Biochemist: The target is a pyridoxamine 5'-phosphate oxidase N-terminal domain-containing protein: MTNVEKISEFLTQAKVFTFLTVDNGQPKGRPFGFHLVDGDRIYFGTGTFKNCFKQLSADPHVEVMAVNGGKFMRYDGLAKIVKDDALLAKVHEAMPQLKETYDKNGWEIVLFYLENGHAEIRGLFEVEEEFDV

The starting minibinder is: SEEAEQALAFAEINLAAIEQYMNSDDFKDNPGNNNSPRKKEVKAYLKKVKEMLKEVKRAIASGDEDDEEILKKLENILMLMEVLFFLID

The predicted pose of the binder on its target:
């Protein structure tokens, strides 16, 4: 499995994961549930009205933390916003009710990936696997 | 089935956490508008997920639907919860 596939499989099995941002030096976290693999990258999304969008725009240092069984994964990097209509169309195809709800309220989704990514998959006490993305 | 019960437990735990946040003073008072479009959408999705969860629980208890039907309903519930995650914070 490629490194991207390892991360994606872990996120899929976890179903919900925590997305961490920095707000003036203070870590902030909230649940995410969606990711999309396209090419060599894993994409995440946020509404532009959300606190995490404002935070990652001011400081791109971010982390994804997921738990599955007795293991957890940390996947960190620099959030890089992309503007790609074809990619957004894939998100809408996966979540048509998200498109409906955002469109009727005039809300915008942005997509991003983690540049200079690094992942570790851990048991409770040790790193079992570690790699760059 | 075990897979269906695990998915149901997952959905219920996360729904309870979202409802607790929605009922907190921090959410109700911020951004200072009780009828904001975002609050209305979150409430609508929470209500829909709760109704679907009740339906799934009845189906499991009655035994009238097979595992595949129950898992499809749970998959739809999880998809709606993904939308909720795009609305909160």
């Amino acid at each position: 499995m490629t490194n991207v596939e390892k991360i994606s499989e872990f996120l899929t099995q976890a179903k919900v994961f925590t997305f961490l941002t920095v707000d003036n030096g203070q870590p902030k976290g909230r649940p995410f549930g969606f990711h999309l693999v396209d090419g060599d990258r894993i994409y995440f999304g946020t509404g532009t009205f959300k606190n995490c969008f404002k935070q990652l725009s001011a400081d791109p240092h971010v982390e994804v933390m997921a738990v599955n069984g007795g293991k957890f994964m940390r996947y960190d990097g620099l959030a890089k916003i992309v503007k790609d209509d074809a990619l957004l169309a894939k998100v809408h195809e996966a979540m048509p009710q998200l498109k409906e709800t955002y469109d009727k309220n005039g809300w915008e989704i942005v997509l991003f990936y983690l540049e200079n990514g690094h992942a570790e998959i851990r048991g409770l006490f040790e790193v079992e696997e570690e790699f760059d993305v | 089935s075990e897979e269906a019960e695990q998915a149901l437990a997952f959905a219920e735990i996360n729904l309870a956490a979202i409802e607790q946040y929605m009922n907190s003073d921090d959410f109700k008072d911020n951004p200072g508008n009780n009828n904001s479009p975002r609050k209305k959408e979150v409430k609508a999705y929470l209500k829909k997920v709760k109704e679907m969860l009740k339906e799934v629980k009845r189906a499991i208890a009655s035994g009238d639907e097979d595992d595949e039907e129950i898992l499809k309903k749970l998959e739809n519930i999880l998809m709606l919860m993904e939308v909720l995650f795009f609305l909160i914070d």

Structural biologist: All the structures and outcomes here are computed predictions, unverified by measurement.

Biochemist: The first variant is E41D/F85M. Binder Glu41 contacts target Thr101, Lys104, Asn105 and Trp107, while Phe85 lies against target Val16 and Pro31 through Gly33. Which way does binding move?

Structural biologist: Downward: predicted binding deteriorates, so the start remains our reference, the best design so far. Met85 keeps the ring's partners, but Asp41 loses target Trp107. Its shorter reach may matter, though either edit could be responsible.

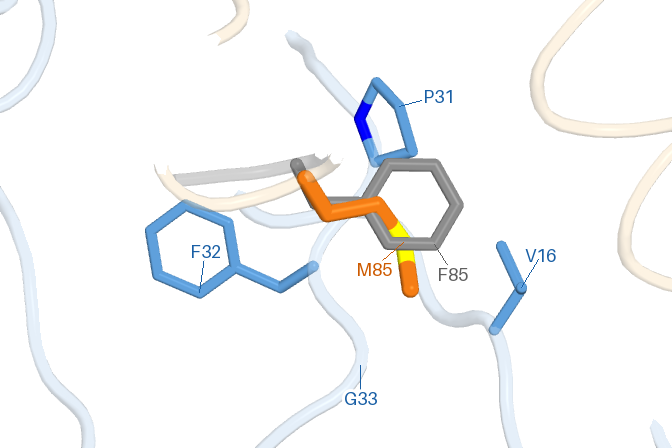
F85M beside target Val16, Pro31, Phe32 and Gly33, with the old side chain gray, the new one orange and target residues blue. Dashes in these pictures mark polar contacts in a single prediction; the discussion ignores those that don't recur across predictions.

Biochemist: Binder Leu87 touches target Trp107, and Asp89 binds target Arg30, Asn51 and Cys52. Does L87M/D89T tend to improve or spoil binding?

Structural biologist: It tends to spoil it in the model. Met87 shifts to target Lys50 and Tyr102, and Thr89 to Arg30 through Phe32. Losing the Arg30 salt bridge may contribute here.

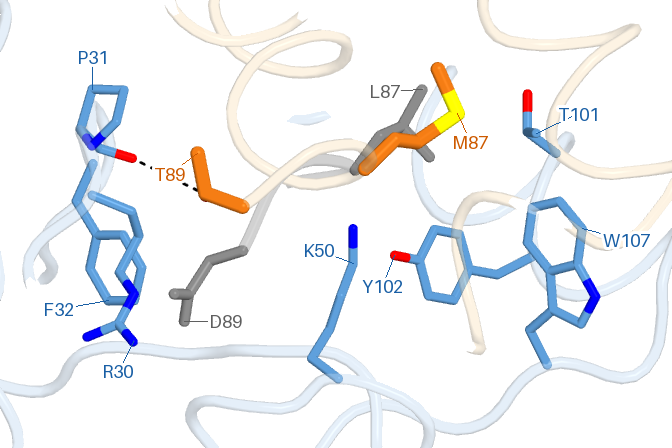
L87M/D89T, old binder overlaid on the new pose, near target Arg30, Tyr102 and Trp107.

Biochemist: Binder Asn30 has no stable partner. Does N30D enhance binding?

Structural biologist: No, predicted binding is about the same. Asp30 finds no lasting contact either, and the reference stays.

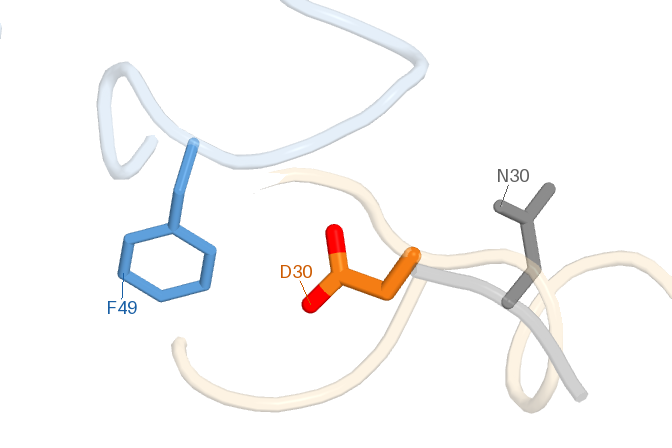
N30D, old binder overlaid on the new pose, near target Phe49.

Biochemist: F86L/D89Q changes that salt-bridging aspartate and binder Phe86, which nestles among target Phe34, Gly45, Thr46, Met95, Leu98 and Tyr102. Good idea or bad?

Structural biologist: Bad idea; predicted binding drops. Gln89 hydrogen-bonds to target Thr46 and Lys50, but Leu86 touches only Leu98 and Ile109, possibly underfilling this largely hydrophobic pocket.

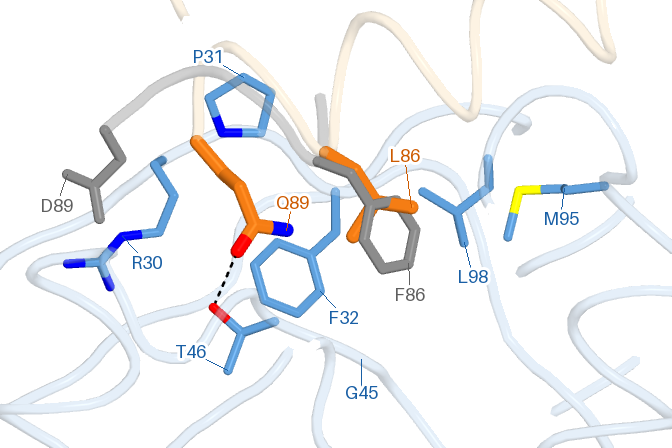
F86L/D89Q with target Arg30, Thr46, Met95 and Leu98.

Biochemist: Y45L/D89Y replaces binder Asp89 again, plus Tyr45, which hydrogen-bonds to target Gln97 and Thr101. Which direction does binding take?

Structural biologist: Downward, by prediction. Leu45 loses touch with the target, and Tyr89 rests on target Arg30 and Pro31 without the aspartate's polar bonds. Either loss could matter.

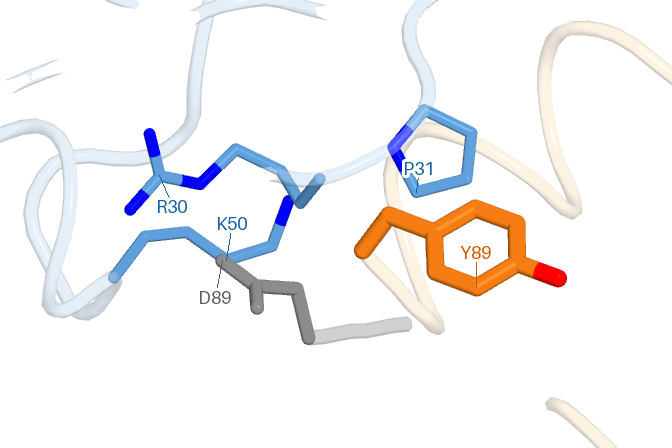
D89Y, old binder overlaid on the new pose, near target Arg30, Pro31 and Lys50.

Biochemist: R38I/D89N changes the same aspartate and binder Arg38, which leans on target Phe49 and Trp107. Does it improve or spoil binding?

Structural biologist: It improves predicted binding, and both edits enter the reference. Ile38 keeps target Trp107, while Asn89 moves against Phe32 and hydrogen-bonds to Thr46 and the Gly45 backbone. A small neutral amide may suit that site, and isoleucine the aromatic surface, but I can't divide the credit.

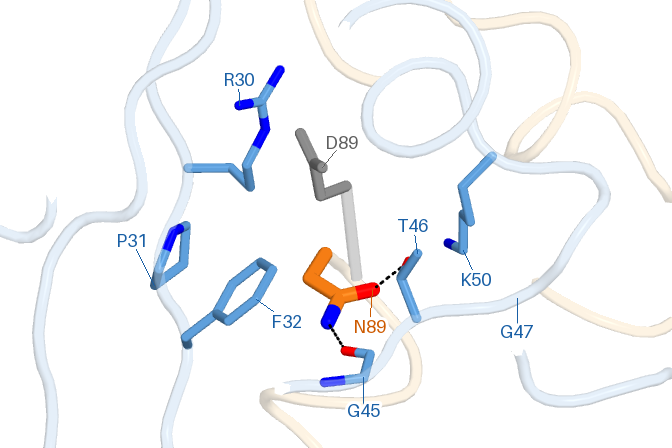
D89N, old binder overlaid on the new pose, near target Arg30, Phe32, Gly45 and Thr46.

Biochemist: Binder Leu80 now touches target Gln97, and Phe86 still occupies its pocket. Does L80V/F86L enhance binding?

Structural biologist: No, it greatly reduces predicted binding. Val80 only grazes Gln97, and Leu86 loses target Thr46 and Tyr102. Shrinking both side chains probably loosens this helix's fit.

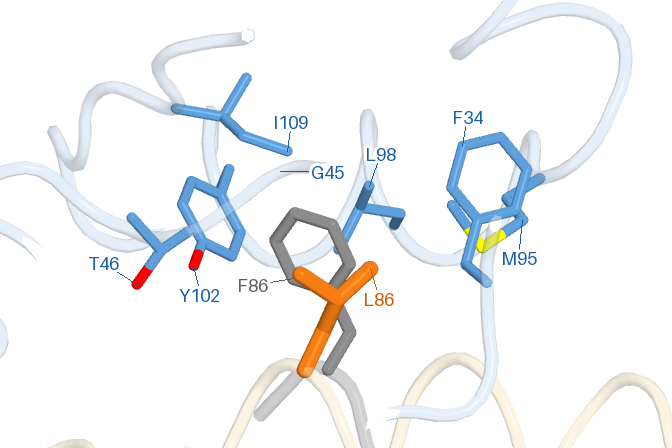
F86L among target Thr46, Met95, Leu98 and Tyr102.

Biochemist: N30A/F86V alters that pocket residue and binder Asn30, which now hydrogen-bonds to target Asn51. Good idea or bad?

Structural biologist: Bad idea; modelled binding drops. Ala30 loses the bond, and Val86 reaches only target Met95 and Leu98. Both losses plausibly contribute.

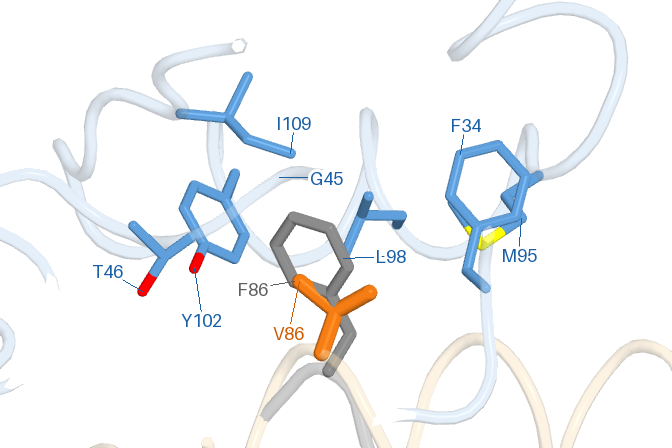
F86V among target Phe34, Met95, Leu98 and Tyr102.

Biochemist: Binder Phe86 contacts target Gly45, Thr46, Met95, Leu98, Tyr102 and Ile109. Which way does binding go with F86L alone?

Structural biologist: Downward: predicted binding weakens. Leu86 picks up target Phe34 but loses Thr46, Tyr102 and Ile109. This isolated edit suggests that being hydrophobic is not enough: spanning the pocket seems to take the larger, flat ring.

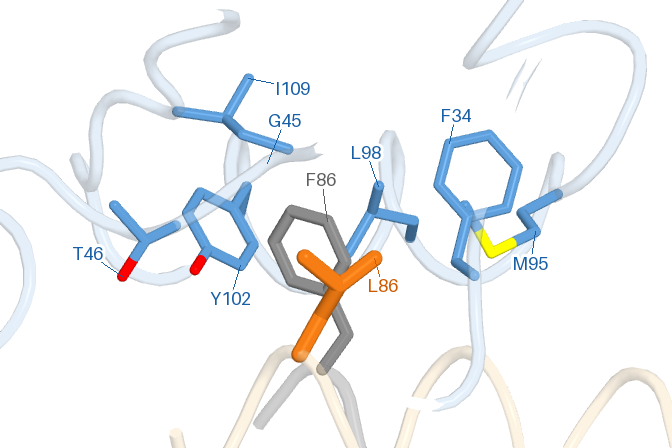
F86L with target Phe34, Thr46, Tyr102 and Ile109.

Biochemist: Binder Glu41 has its original partners, and Leu87 now sits against target Leu98 and Tyr102, its backbone bonded to Lys50. Does E41D/L87M help or spoil binding?

Structural biologist: It is expected to spoil it. Asp41 keeps target Thr101 and Lys104 but loses Asn105 and Trp107, and Met87 retains only the backbone bond. Preserving charge or greasiness apparently doesn't replace length and shape.

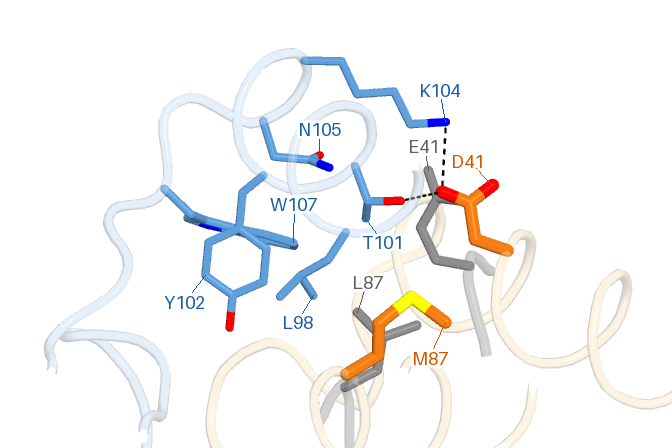
E41D/L87M with target Leu98, Tyr102, Lys104, Asn105 and Trp107.

Biochemist: In the binder's loop, Pro31 and Gly32 just brush target Asn51 and Phe49, respectively. Does P31L/G32L enhance binding?

Structural biologist: No, computed binding is essentially unaltered, so neither is kept. Both leucines meet target Phe49 and Lys50, and Leu32 also reaches Lys54. The contacts don't explain why this brings no gain.

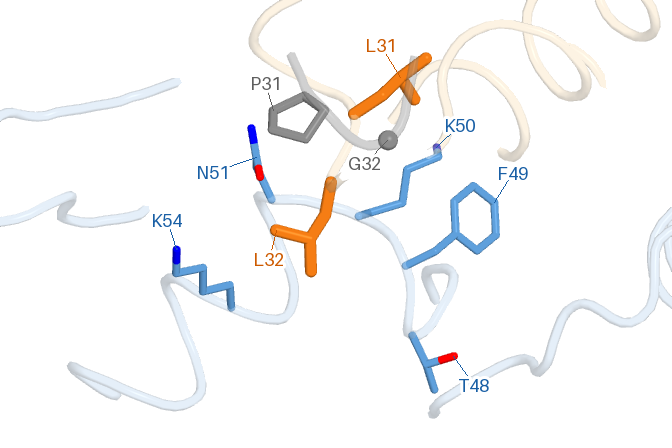
P31L/G32L beside target Phe49, Lys50, Asn51 and Lys54.

Biochemist: Binder Glu82 lies on target Phe34 and Met95, and Asn89 bonds to target Gly45 and Thr46. Is E82M/N89Y a good idea?

Structural biologist: A bad one; predicted affinity falls. Met82 touches only target Gly33, and Tyr89 moves to Arg30 and Pro31 without those hydrogen bonds. Tyrosine may be too bulky for the asparagine's niche.

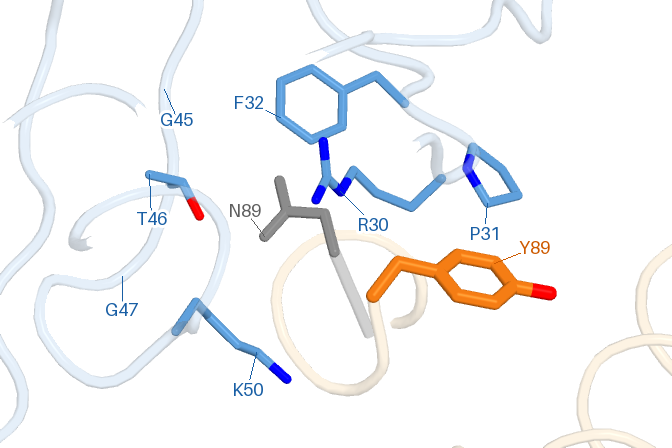
N89Y near target Arg30, Pro31, Gly45 and Thr46.

Biochemist: Binder Val83 and Leu87 share target Leu98, and Leu87 also touches Tyr102. Where does V83M/L87M send binding?

Structural biologist: Downward in the model. Met83 adds target Gln97, but Met87 keeps only its backbone bond, and binder Tyr45 loses its hydrogen bonds. Branched leucine may fit better at 87, though methionine there always comes with another edit.

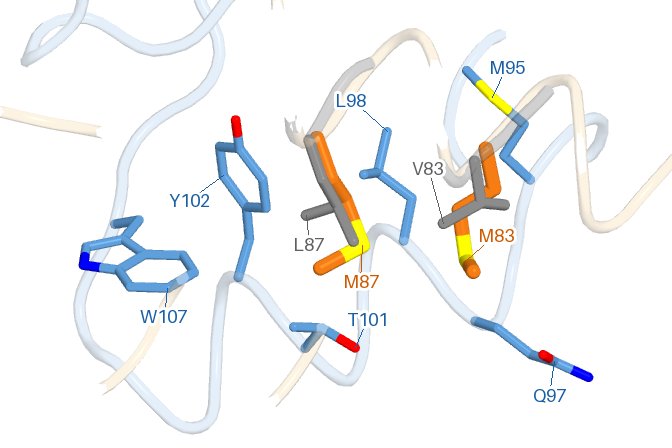
V83M/L87M with target Gln97, Leu98 and Tyr102.

Biochemist: With binder Asn30 now bonded to target Asn51, does N30D improve or spoil binding?

Structural biologist: It improves predicted binding and joins the reference. Asp30 hydrogen-bonds to the Asn51 backbone, and binder Tyr21, Asp26 and Gly32 gain contacts with target Arg30, Lys28 and Lys50, respectively. Carboxylates accept backbone hydrogen bonds well. The same edit was neutral earlier, probably because this position wasn't yet against the target.

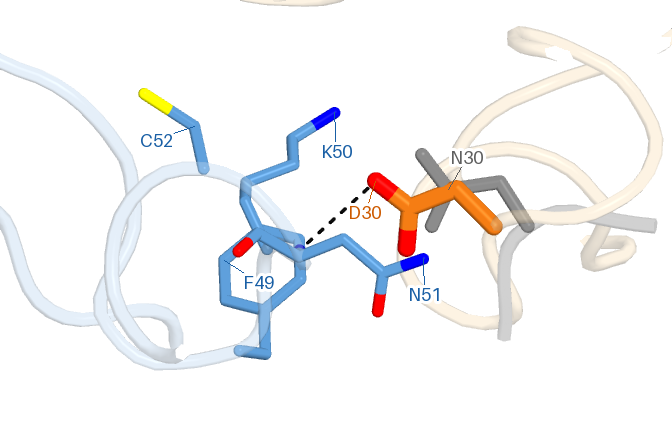
N30D beside target Phe49, Lys50, Asn51 and Cys52.

Biochemist: Binder Asn14 touches target Val16, and Leu87's backbone bonds to target Lys50. Does N14D/L87N enhance binding?

Structural biologist: No, it sharply reduces predicted binding. Both contacts survive, so they don't explain it, although binder Phe10 and Gly32 lose theirs. Placing a charge and a polar amide near hydrophobic surfaces may be costly.

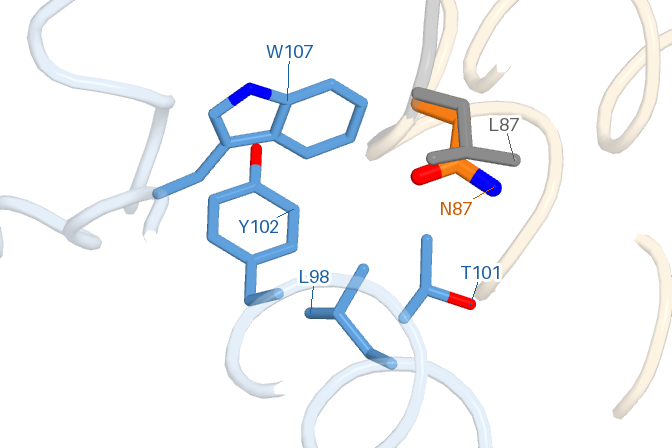
L87N near target Leu98, Thr101, Tyr102 and Trp107.

Biochemist: Binder Tyr45 bonds to target Gln97 and Thr101, while Leu80 now hardly reaches Gln97. Y45V/L80E: good idea or bad?

Structural biologist: Neither, really. Predicted binding holds steady, and the reference stays. Val45 loses both bonds, while Glu80 gains one to target Gln97. That may compensate, or the tyrosine's bonds may be worth little.

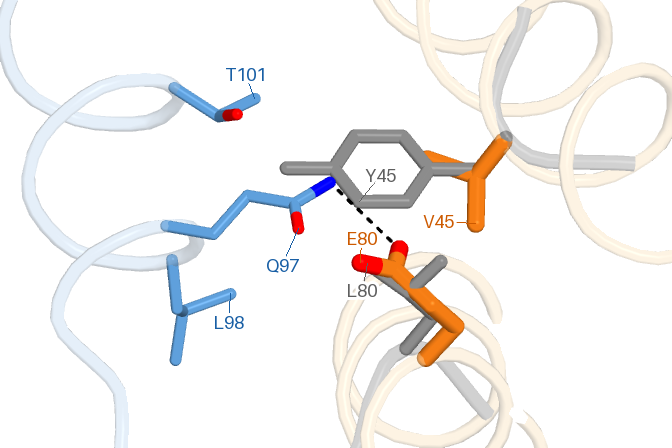
Y45V/L80E with target Gln97, Leu98 and Thr101.

Biochemist: Binder Asn14 rests on target Val16, and Ala17 has no regular partner. Which way does N14Q/A17I move binding?

Structural biologist: Upward: predicted binding improves, and both edits are carried forward. Gln14 only skims target Lys15, while Ile17 covers target Val16 and Pro31. That added hydrophobic packing is the likelier cause, though no variant isolates it.

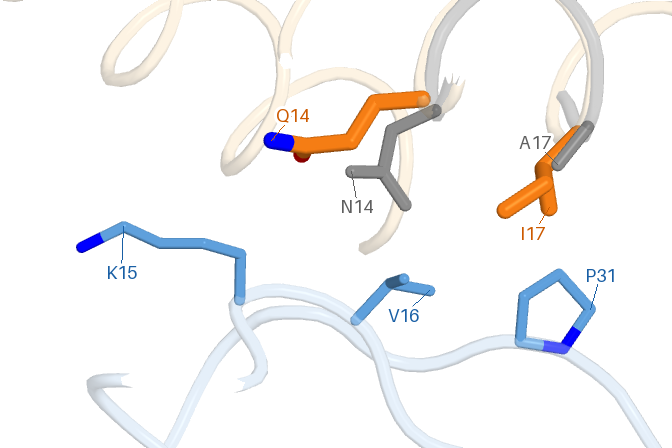
N14Q/A17I beside target Lys15, Val16 and Pro31.

Biochemist: Binder Asp30 holds the backbone of target Asn51. Does D30Q tend to improve or spoil binding?

Structural biologist: It is predicted to spoil it badly. Gln30 still touches Asn51 but loses the hydrogen bond, and binder Gly32 loses its bond to target Lys50. A longer, neutral side chain probably anchors the loop poorly.

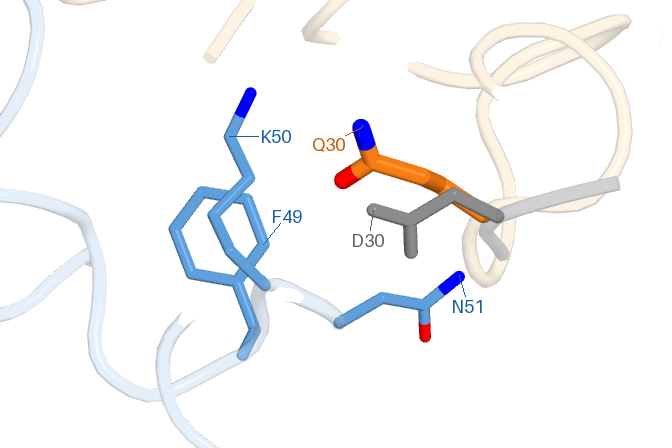
D30Q beside target Phe49, Lys50 and Asn51.

Biochemist: Does D30L, replacing that same partner of target Asn51, enhance binding?

Structural biologist: No, modelled binding falls steeply. Leu30 makes no lasting contact, and binder Tyr21 and Asp26 lose their partners. Leucine resembles aspartate in shape, but its side chain cannot hydrogen-bond, which suggests the polar anchor matters.

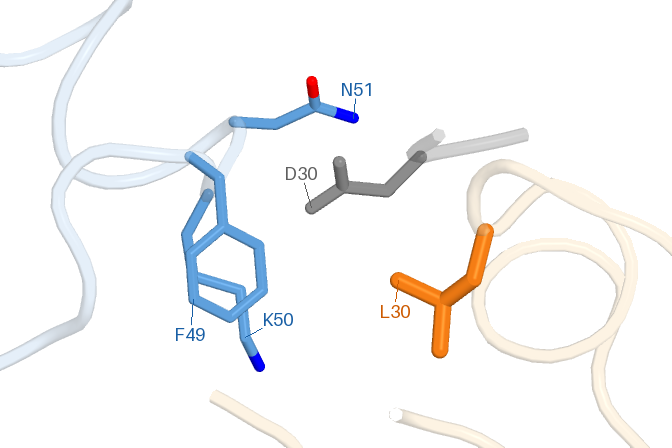
D30L beside target Phe49, Lys50 and Asn51.

Biochemist: Which design is best overall?

Structural biologist: The one carrying N14Q/A17I/N30D/R38I/D89N, predicted to bind far better than the start, with a confidently modelled interface: SEEAEQALAFAEIQLAIIEQYMNSDDFKDDPGNNNSPIKKEVKAYLKKVKEMLKEVKRAIASGDEDDEEILKKLENILMLMEVLFFLIN

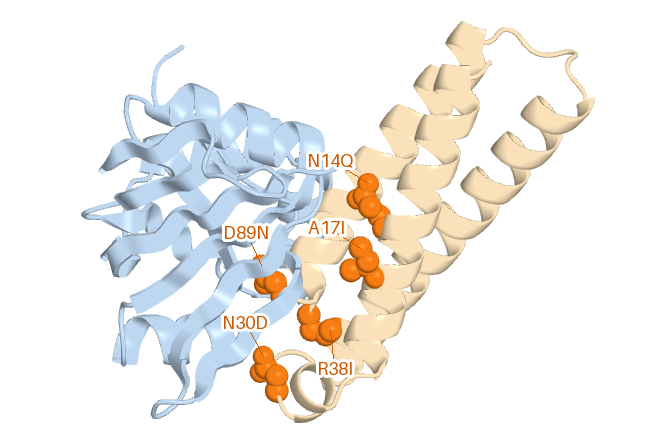
The final complex, with the target pale blue, the binder pale orange and side chains that differ from the start as orange spheres.

Biochemist: What does this target want from a binder?

Structural biologist: The predictions favor a hydrophobic center, with binder Phe86 filling the pocket around target Met95, Leu98 and Tyr102, flanked by Val83 and Leu87. Binder Phe85 and Ile17 cover target Val16 and Pro31, and Ile38 meets target Phe49 and Trp107.

Around that center, they favor polar side chains of particular lengths: Asp30 for the backbone of target Asn51, Asn89 for target Gly45 and Thr46, and Glu41 for target Lys104, Asn105 and Trp107. The evidence is cleanest at binder positions 30 and 86, where edits appear alone.

They argue against shrinking Phe86 or exchanging Asp30 for glutamine or leucine. Paired edits also caution against shortening Glu41, putting methionine or asparagine at 87, or placing tyrosine at 89. Extra hydrophobic contacts at binder positions 31 and 32 bring no predicted gain.